# Fitting a minibinder to a bacterial four-helix bundle

The surface our binder covers is a patch on a bacterial four-helix bundle protein, made of helical stretches and their neighboring loops. It mixes nonpolar side chains with polar groups and exposed backbone.

Here is the target: MFIPGICLCDCVGDGVSECVGEQKISDPTQLEVYKMAHELTILIYKLTANFPKEELFGLSSQMKRAASSICANLMEGSYRNNTKEFRQFCGIARGSAGELKYFLILSSDLGYLDKNIAMGLITKTDTISKMIYGLIKSLERKI

And here is our starting minibinder, 72 residues long: MPDYDGLSLAELERALRITESQIRITRSFLAGYPGDDDDGRRIRAGARRFLRSALRRAARLRRLVREARARQ

Here is the predicted structure of the unmutated complex.
Amino acid sequence: MFIPGICLCDCVGDGVSECVGEQKISDPTQLEVYKMAHELTILIYKLTANFPKEELFGLSSQMKRAASSICANLMEGSYRNNTKEFRQFCGIARGSAGELKYFLILSSDLGYLDKNIAMGLITKTDTISKMIYGLIKSLERKI
Amino acid sequence: MPDYDGLSLAELERALRITESQIRITRSFLAGYPGDDDDGRRIRAGARRFLRSALRRAARLRRLVREARARQ
């Protein structure tokens, strides 16, 4: 797991510090959790394209939003260059994983997804959630 | 095999549409889901069993829809 924001220095007084330059660090696309969430999002887009048409603006739309929001929030948090803000966006990303999990359960209960498919996707979503939680706890130690 | 006895034409057509959607979704999953570890192999095997069942259900539903339409 990659840990962004390795150095948070309070370098007041000189306006420029060695720590500021070294804190331009993490590309969240290098995080394993980002890669896993991106792959899951692509699969969600492919699967929901085949949901019944009445779900186009309902369940299909909500699942794609929840899935894509995981990566989107990790990316936005990294652009803030502030460990507290990055942690906050990781929290939002984890919330989106929770939403996606609910929609996967619902899709299975409505009969759109086979139970085995839903379980596989839920397991991957739970793994992503746990990895984001580990990232959050790592960031909390640096705040 | 699910019991389709007593379903109206509209109910049979709805069941067929859902079953065809299940087939397309399951095929898309099998094409895109990695399955090289024990969990993945287990999930894919379950998805393949479901696909075979869905294909049989769709074939039966197509016959029942044809028969119901002929009675109208």

The binder's first helix lies across target L43, L47, N50, F51 and I117, while its second passes target D114 and G120. All the structures and effects on binding that follow come from calculation, not experiment. We compare each mutant with the baseline, the best design so far, and every substitution is in the binder.

## 1. R24->K/I25->F

The binder with R24->K/I25->F is predicted to bind far less avidly than the baseline. Binder R24 hydrogen-bonds to target N50, and binder I25 rests against target N50, F51 and Y112. The mutant has no reliable placement. Lysine may miss the hydrogen bond, or phenylalanine may be too bulky; we cannot separate the two.

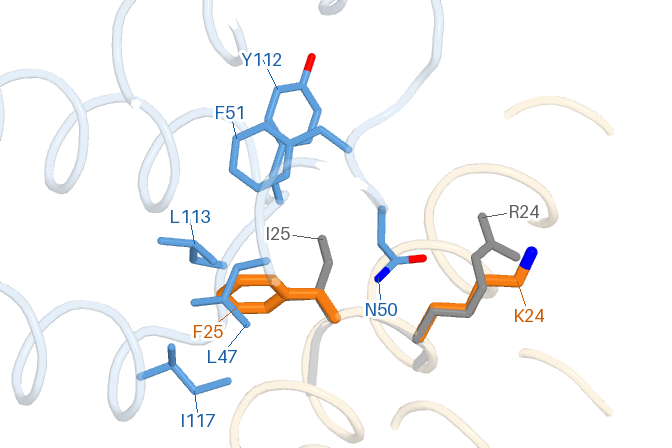
R24->K/I25->F overlaid near target N50, F51 and Y112, with old side chains gray, new ones orange and target residues blue. Throughout, dashed lines are the polar contacts of just the one model drawn; a bond that most other predictions lack is treated as absent in the text.

## 2. S28->V

Taken on its own, S28->V appears to favor binding in the model. The serine only grazes the target, whereas valine settles against target K46 and L47, probably because its methyl groups suit leucine and the hydrocarbon stem of lysine. Other contacts shift too: binder Y33 reaches target G120, while binder F29 leaves target L47. This mutant becomes our baseline.

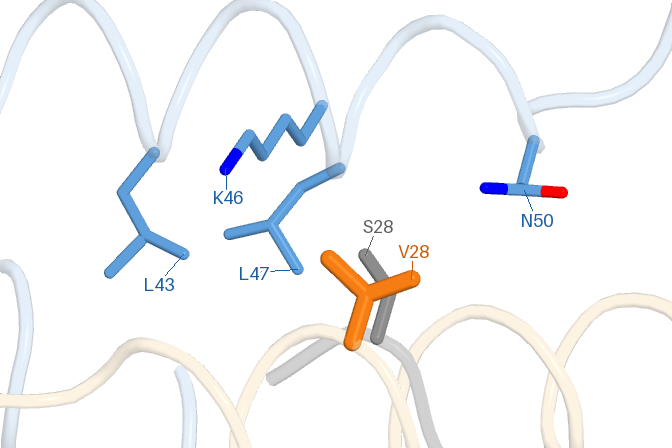
S28->V beside target L43, K46, L47 and N50.

## 3. I25->T/A47->S

Our calculations indicate that I25->T/A47->S disfavors complex formation. Threonine keeps the contacts with target N50 and F51, adds L113 and hydrogen-bonds to the backbone of target Y112. Binder position 47 stays marginal, and binder Y33 and I43 both lose target G120. So a new hydrogen bond is no guarantee of a better interface.

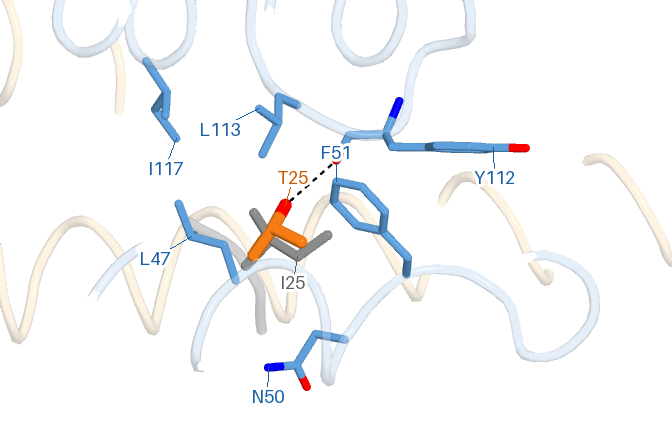
I25->T among target N50, F51, Y112 and L113.

## 4. I43->N/A47->Q/F50->A

With I43->N/A47->Q/F50->A, the modelled complex seems much more loosely bound. In the baseline, binder I43 lies against target G120 and binder F50 against target D114, with binder A47 just brushing the surface. No trustworthy arrangement emerges for the mutant. Stripping two large nonpolar groups from the second helix is a plausible cause.

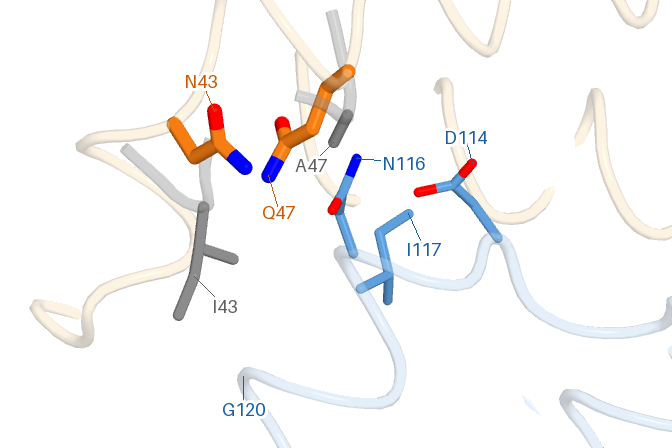
I43->N/A47->Q near target D114, N116, I117 and G120.

## 5. S21->F

Binding-wise, the S21->F mutant is predicted to be impaired. Binder S21 hydrogen-bonds to the backbone of target N50. Phenylalanine has no hydroxyl to do that and leans on target P52 instead. Apparently the ring contact does not repay the lost bond.

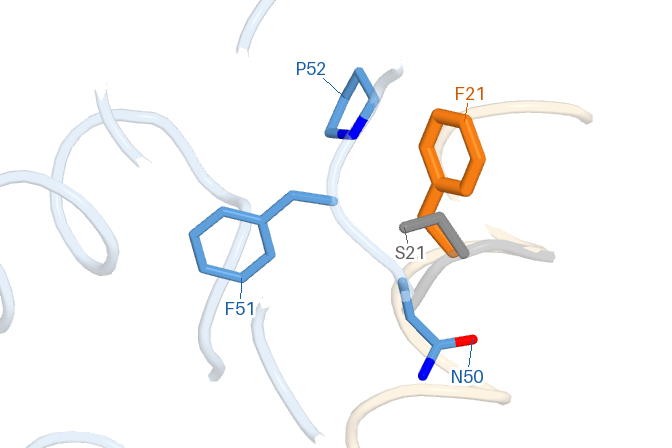
S21->F beside target N50, F51 and P52.

## 6. A47->E/F50->E

We expect the binder with A47->E/F50->E to bind far less avidly than the baseline. Both positions lie near target D114, which binder F50 contacts, and the mutant cannot be placed with confidence. Two glutamates may be repelled by that aspartate, though losing the ring could be enough.

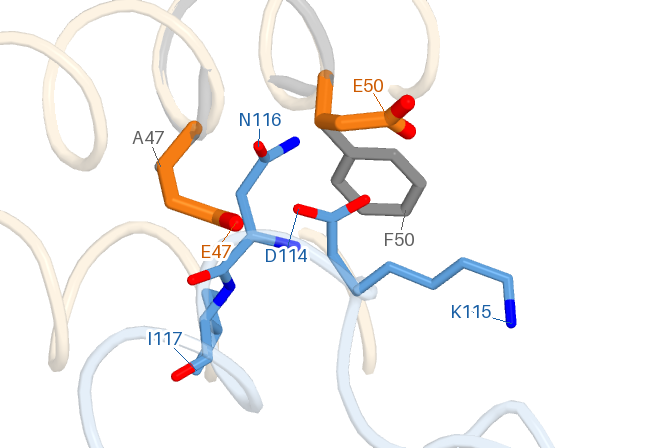
A47->E/F50->E overlaid near target D114, K115, N116 and I117.

## 7. F29->L/P34->M

Taken together, F29->L/P34->M appears to disfavor binding strongly in the model. Binder F29 sits against target I117 and L121, while binder P34, in the loop, hardly reaches target K124. The mutant's position is uncertain. Leucine may underfill this greasy patch, but removing proline could also alter the loop.

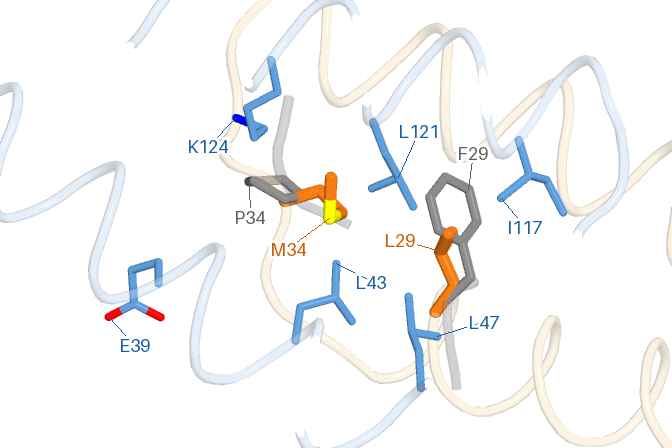
F29->L/P34->M near target I117, L121 and K124.

## 8. L7->M/I25->V

Our calculations indicate that L7->M/I25->V favors complex formation. Binder position 7 has no lasting target contact before or after. At binder position 25, valine meets target N50 and F51 just as isoleucine does. The smaller side chain may fit more comfortably, but the contacts do not explain the gain. We carry both substitutions forward.

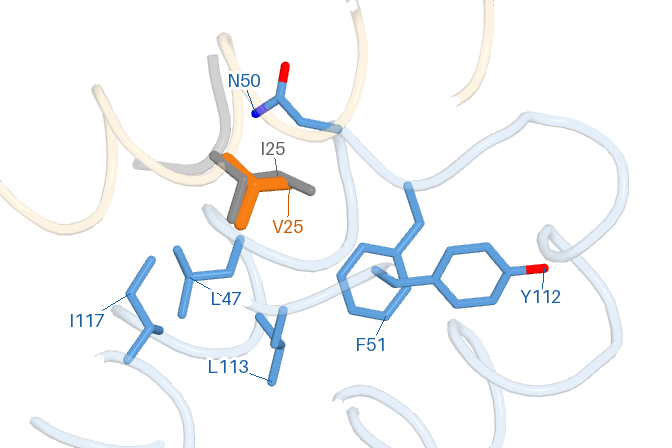
I25->V beside target L47, N50 and F51.

## 9. G46->R/A47->K

With G46->R/A47->K, the predicted complex seems far more loosely bound. The original residues only skim the region around target D114 and N116. The mutant docks differently: both new side chains form salt bridges with target E99, and the lysine hydrogen-bonds to target Q62. These attractive-looking pairs belong to a poorer arrangement, perhaps because long, charged side chains do not suit the original site.

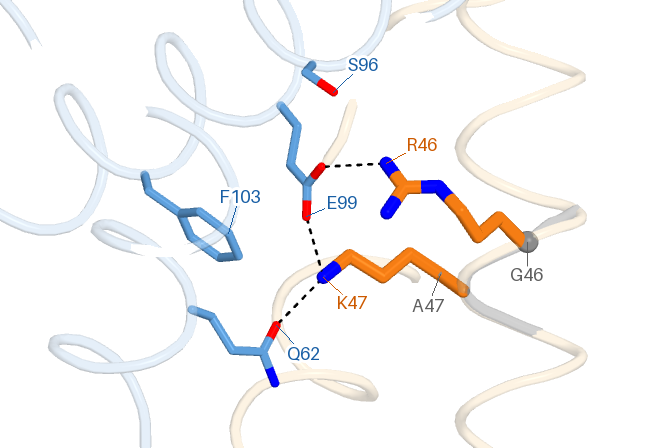
G46->R/A47->K, with the designs superimposed, near target Q62 and E99.

## 10. V28->T/I43->L

Binding-wise, the V28->T/I43->L mutant is computed to be impaired. Threonine keeps target K46 and L47 and adds a hydrogen bond to target N50, while leucine still meets target G120. But binder R24 loses its own bond to N50, and binder T26 and F29 lose target I117 and L121, respectively. The new bond may simply displace an old one.

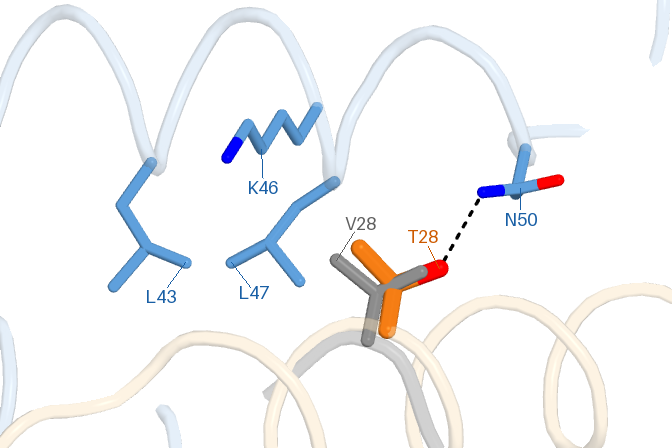
V28->T beside target K46, L47 and N50.

## 11. D3->N/I18->L/P34->E

The binder with D3->N/I18->L/P34->E should, by our prediction, bind more avidly than the baseline. Binder position 3 makes no steady contact. Binder I18 only grazes target G111, whereas leucine rests on target Y112, a natural nonpolar partner. Binder E34 trades proline's packing against target K124 for a backbone hydrogen bond to it, although its charge comes close to the like charge of target E39. We cannot assign the credit, and all three join the baseline.

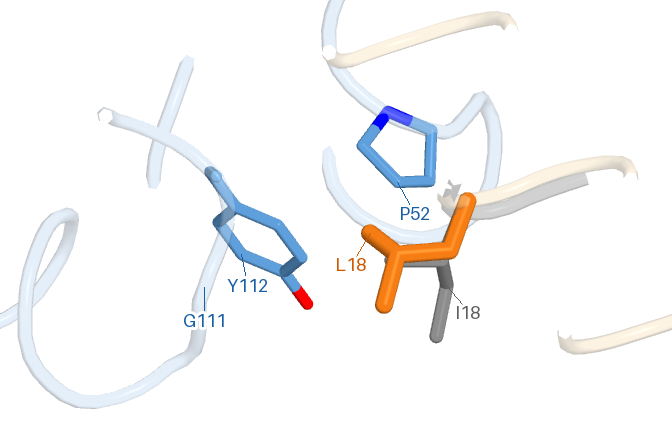
I18->L near target P52, G111 and Y112.

## 12. Y33->W

Taken on its own, Y33->W appears roughly binding-neutral in the model. Either ring covers target G120 and K124. Binder A47 gains contact with target I117, while binder E34 loses its backbone bond to K124. The site seems to accept either aromatic, and we keep tyrosine.

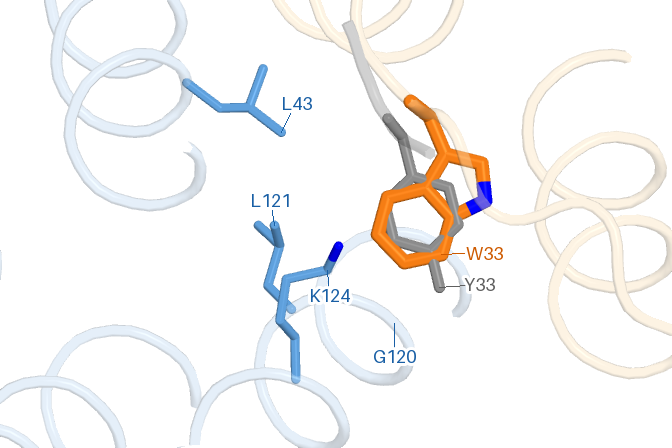
Y33->W beside target G120, L121 and K124.

## 13. F29->I/F50->Y

Our calculations indicate that F29->I/F50->Y strongly disfavors complex formation. The two phenylalanines contact target I117 and L121, and target D114, respectively; without them we get no dependable placement. Isoleucine lacks the ring's reach and tyrosine adds a hydroxyl, and either could be responsible.

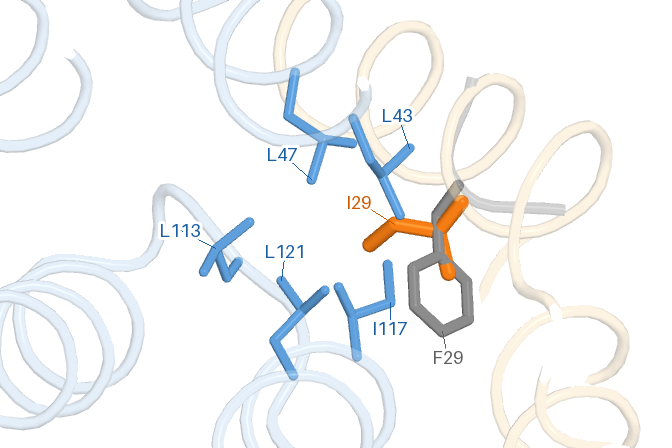
F29->I overlaid near target L47, I117 and L121.

## 14. L18->V/V28->N

With L18->V/V28->N, the modelled complex seems much more loosely bound. Binder L18 normally meets target Y112, and binder V28 meets target K46 and L47. The mutant's docking is unresolved. Shortening one side chain and making the other polar could weaken both nonpolar contacts at once.

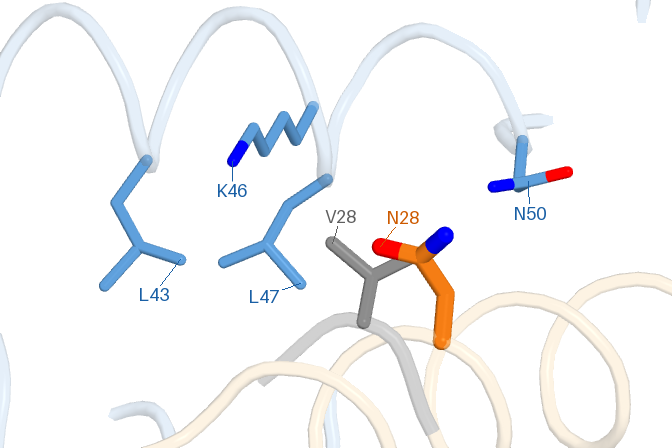
V28->N near target L43, K46, L47 and N50.

## 15. I43->K

Binding-wise, the I43->K mutant is expected to be impaired. Binder I43 now lies against target M119 and G120. Lysine keeps both and adds target N116, and binder Y33 gains a hydrogen bond to the G120 backbone. The contacts alone do not explain the loss, but a flexible, charged side chain may cover this spot less well than isoleucine.

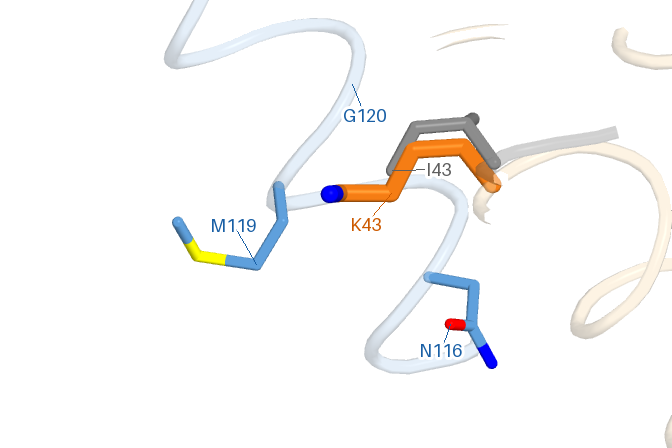
I43->K beside target N116, M119 and G120.

## 16. F50->M

The binder with F50->M is predicted to bind far less avidly than the baseline. The binder shifts, and where phenylalanine met target D114, methionine meets target Y102, F103 and L106. Here we finally see this position changed alone. Its modest contact hardly explains so large an effect, but the ring may help hold the second helix in place.

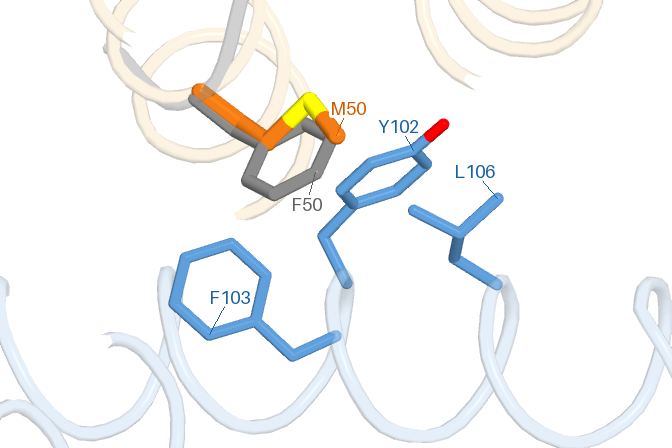
F50->M, with the designs superimposed, near target Y102, F103 and L106.

## 17. V25->T

Taken on its own, V25->T appears to disfavor binding in the model. Both residues contact target N50 and F51, and their shapes are nearly identical. The likely cost is a hydroxyl replacing a methyl beside a nonpolar ring, which would also fit mutant 3.

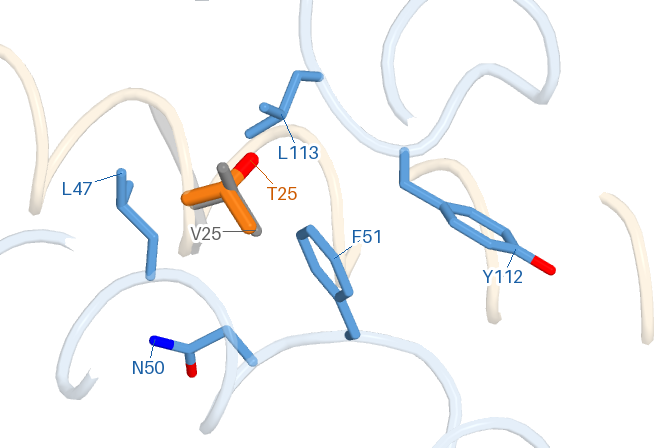
V25->T beside target L47, N50 and F51.

## What this target wants

Our best design is mutant 11, which carries D3->N/L7->M/I18->L/I25->V/S28->V/P34->E. Its interface is modelled with confidence, and it is predicted to bind far better than the starting design.

Here is its sequence: MPNYDGMSLAELERALRLTESQIRVTRVFLAGYEGDDDDGRRIRAGARRFLRSALRRAARLRRLVREARARQ

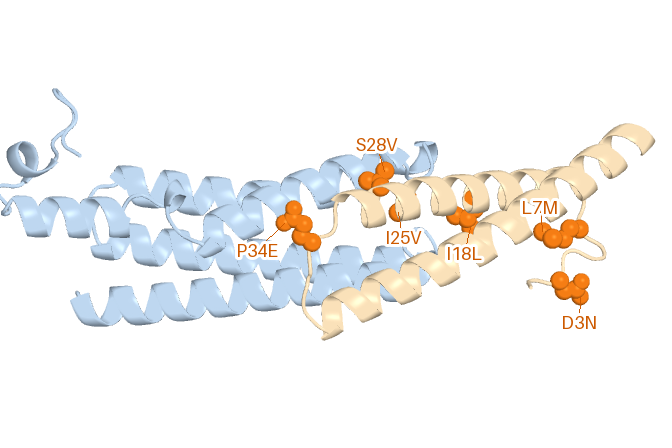
The final complex, with the target pale blue, the binder pale orange and side chains that differ from the start as orange spheres.

Along the binder's first helix, the predictions favor compact nonpolar side chains: V25 against target N50 and F51, and V28 against target K46 and L47. They also support binder L18 on target Y112 and binder F29 on target I117 and L121, though neither is tested alone.

Around that core, the favored design keeps hydrogen bonds from binder S21 and R24 to target N50, and from binder Q22 to the backbone of target G111. In the binder's loop, tyrosine or tryptophan at position 33 covers target G120 and K124. On its second helix, the predictions favor I43 over target M119 and G120 and, most clearly, F50 beside target D114.

What should we avoid? The calculations argue against polar residues at binder positions 25, 28 and 43, a bulky ring at 21, long or charged side chains at 46 and 47, and replacing either interface phenylalanine, although several of these warnings rest on combined substitutions. Above all, they favor preserving the nonpolar fit over adding a hydrogen bond or salt bridge at its expense.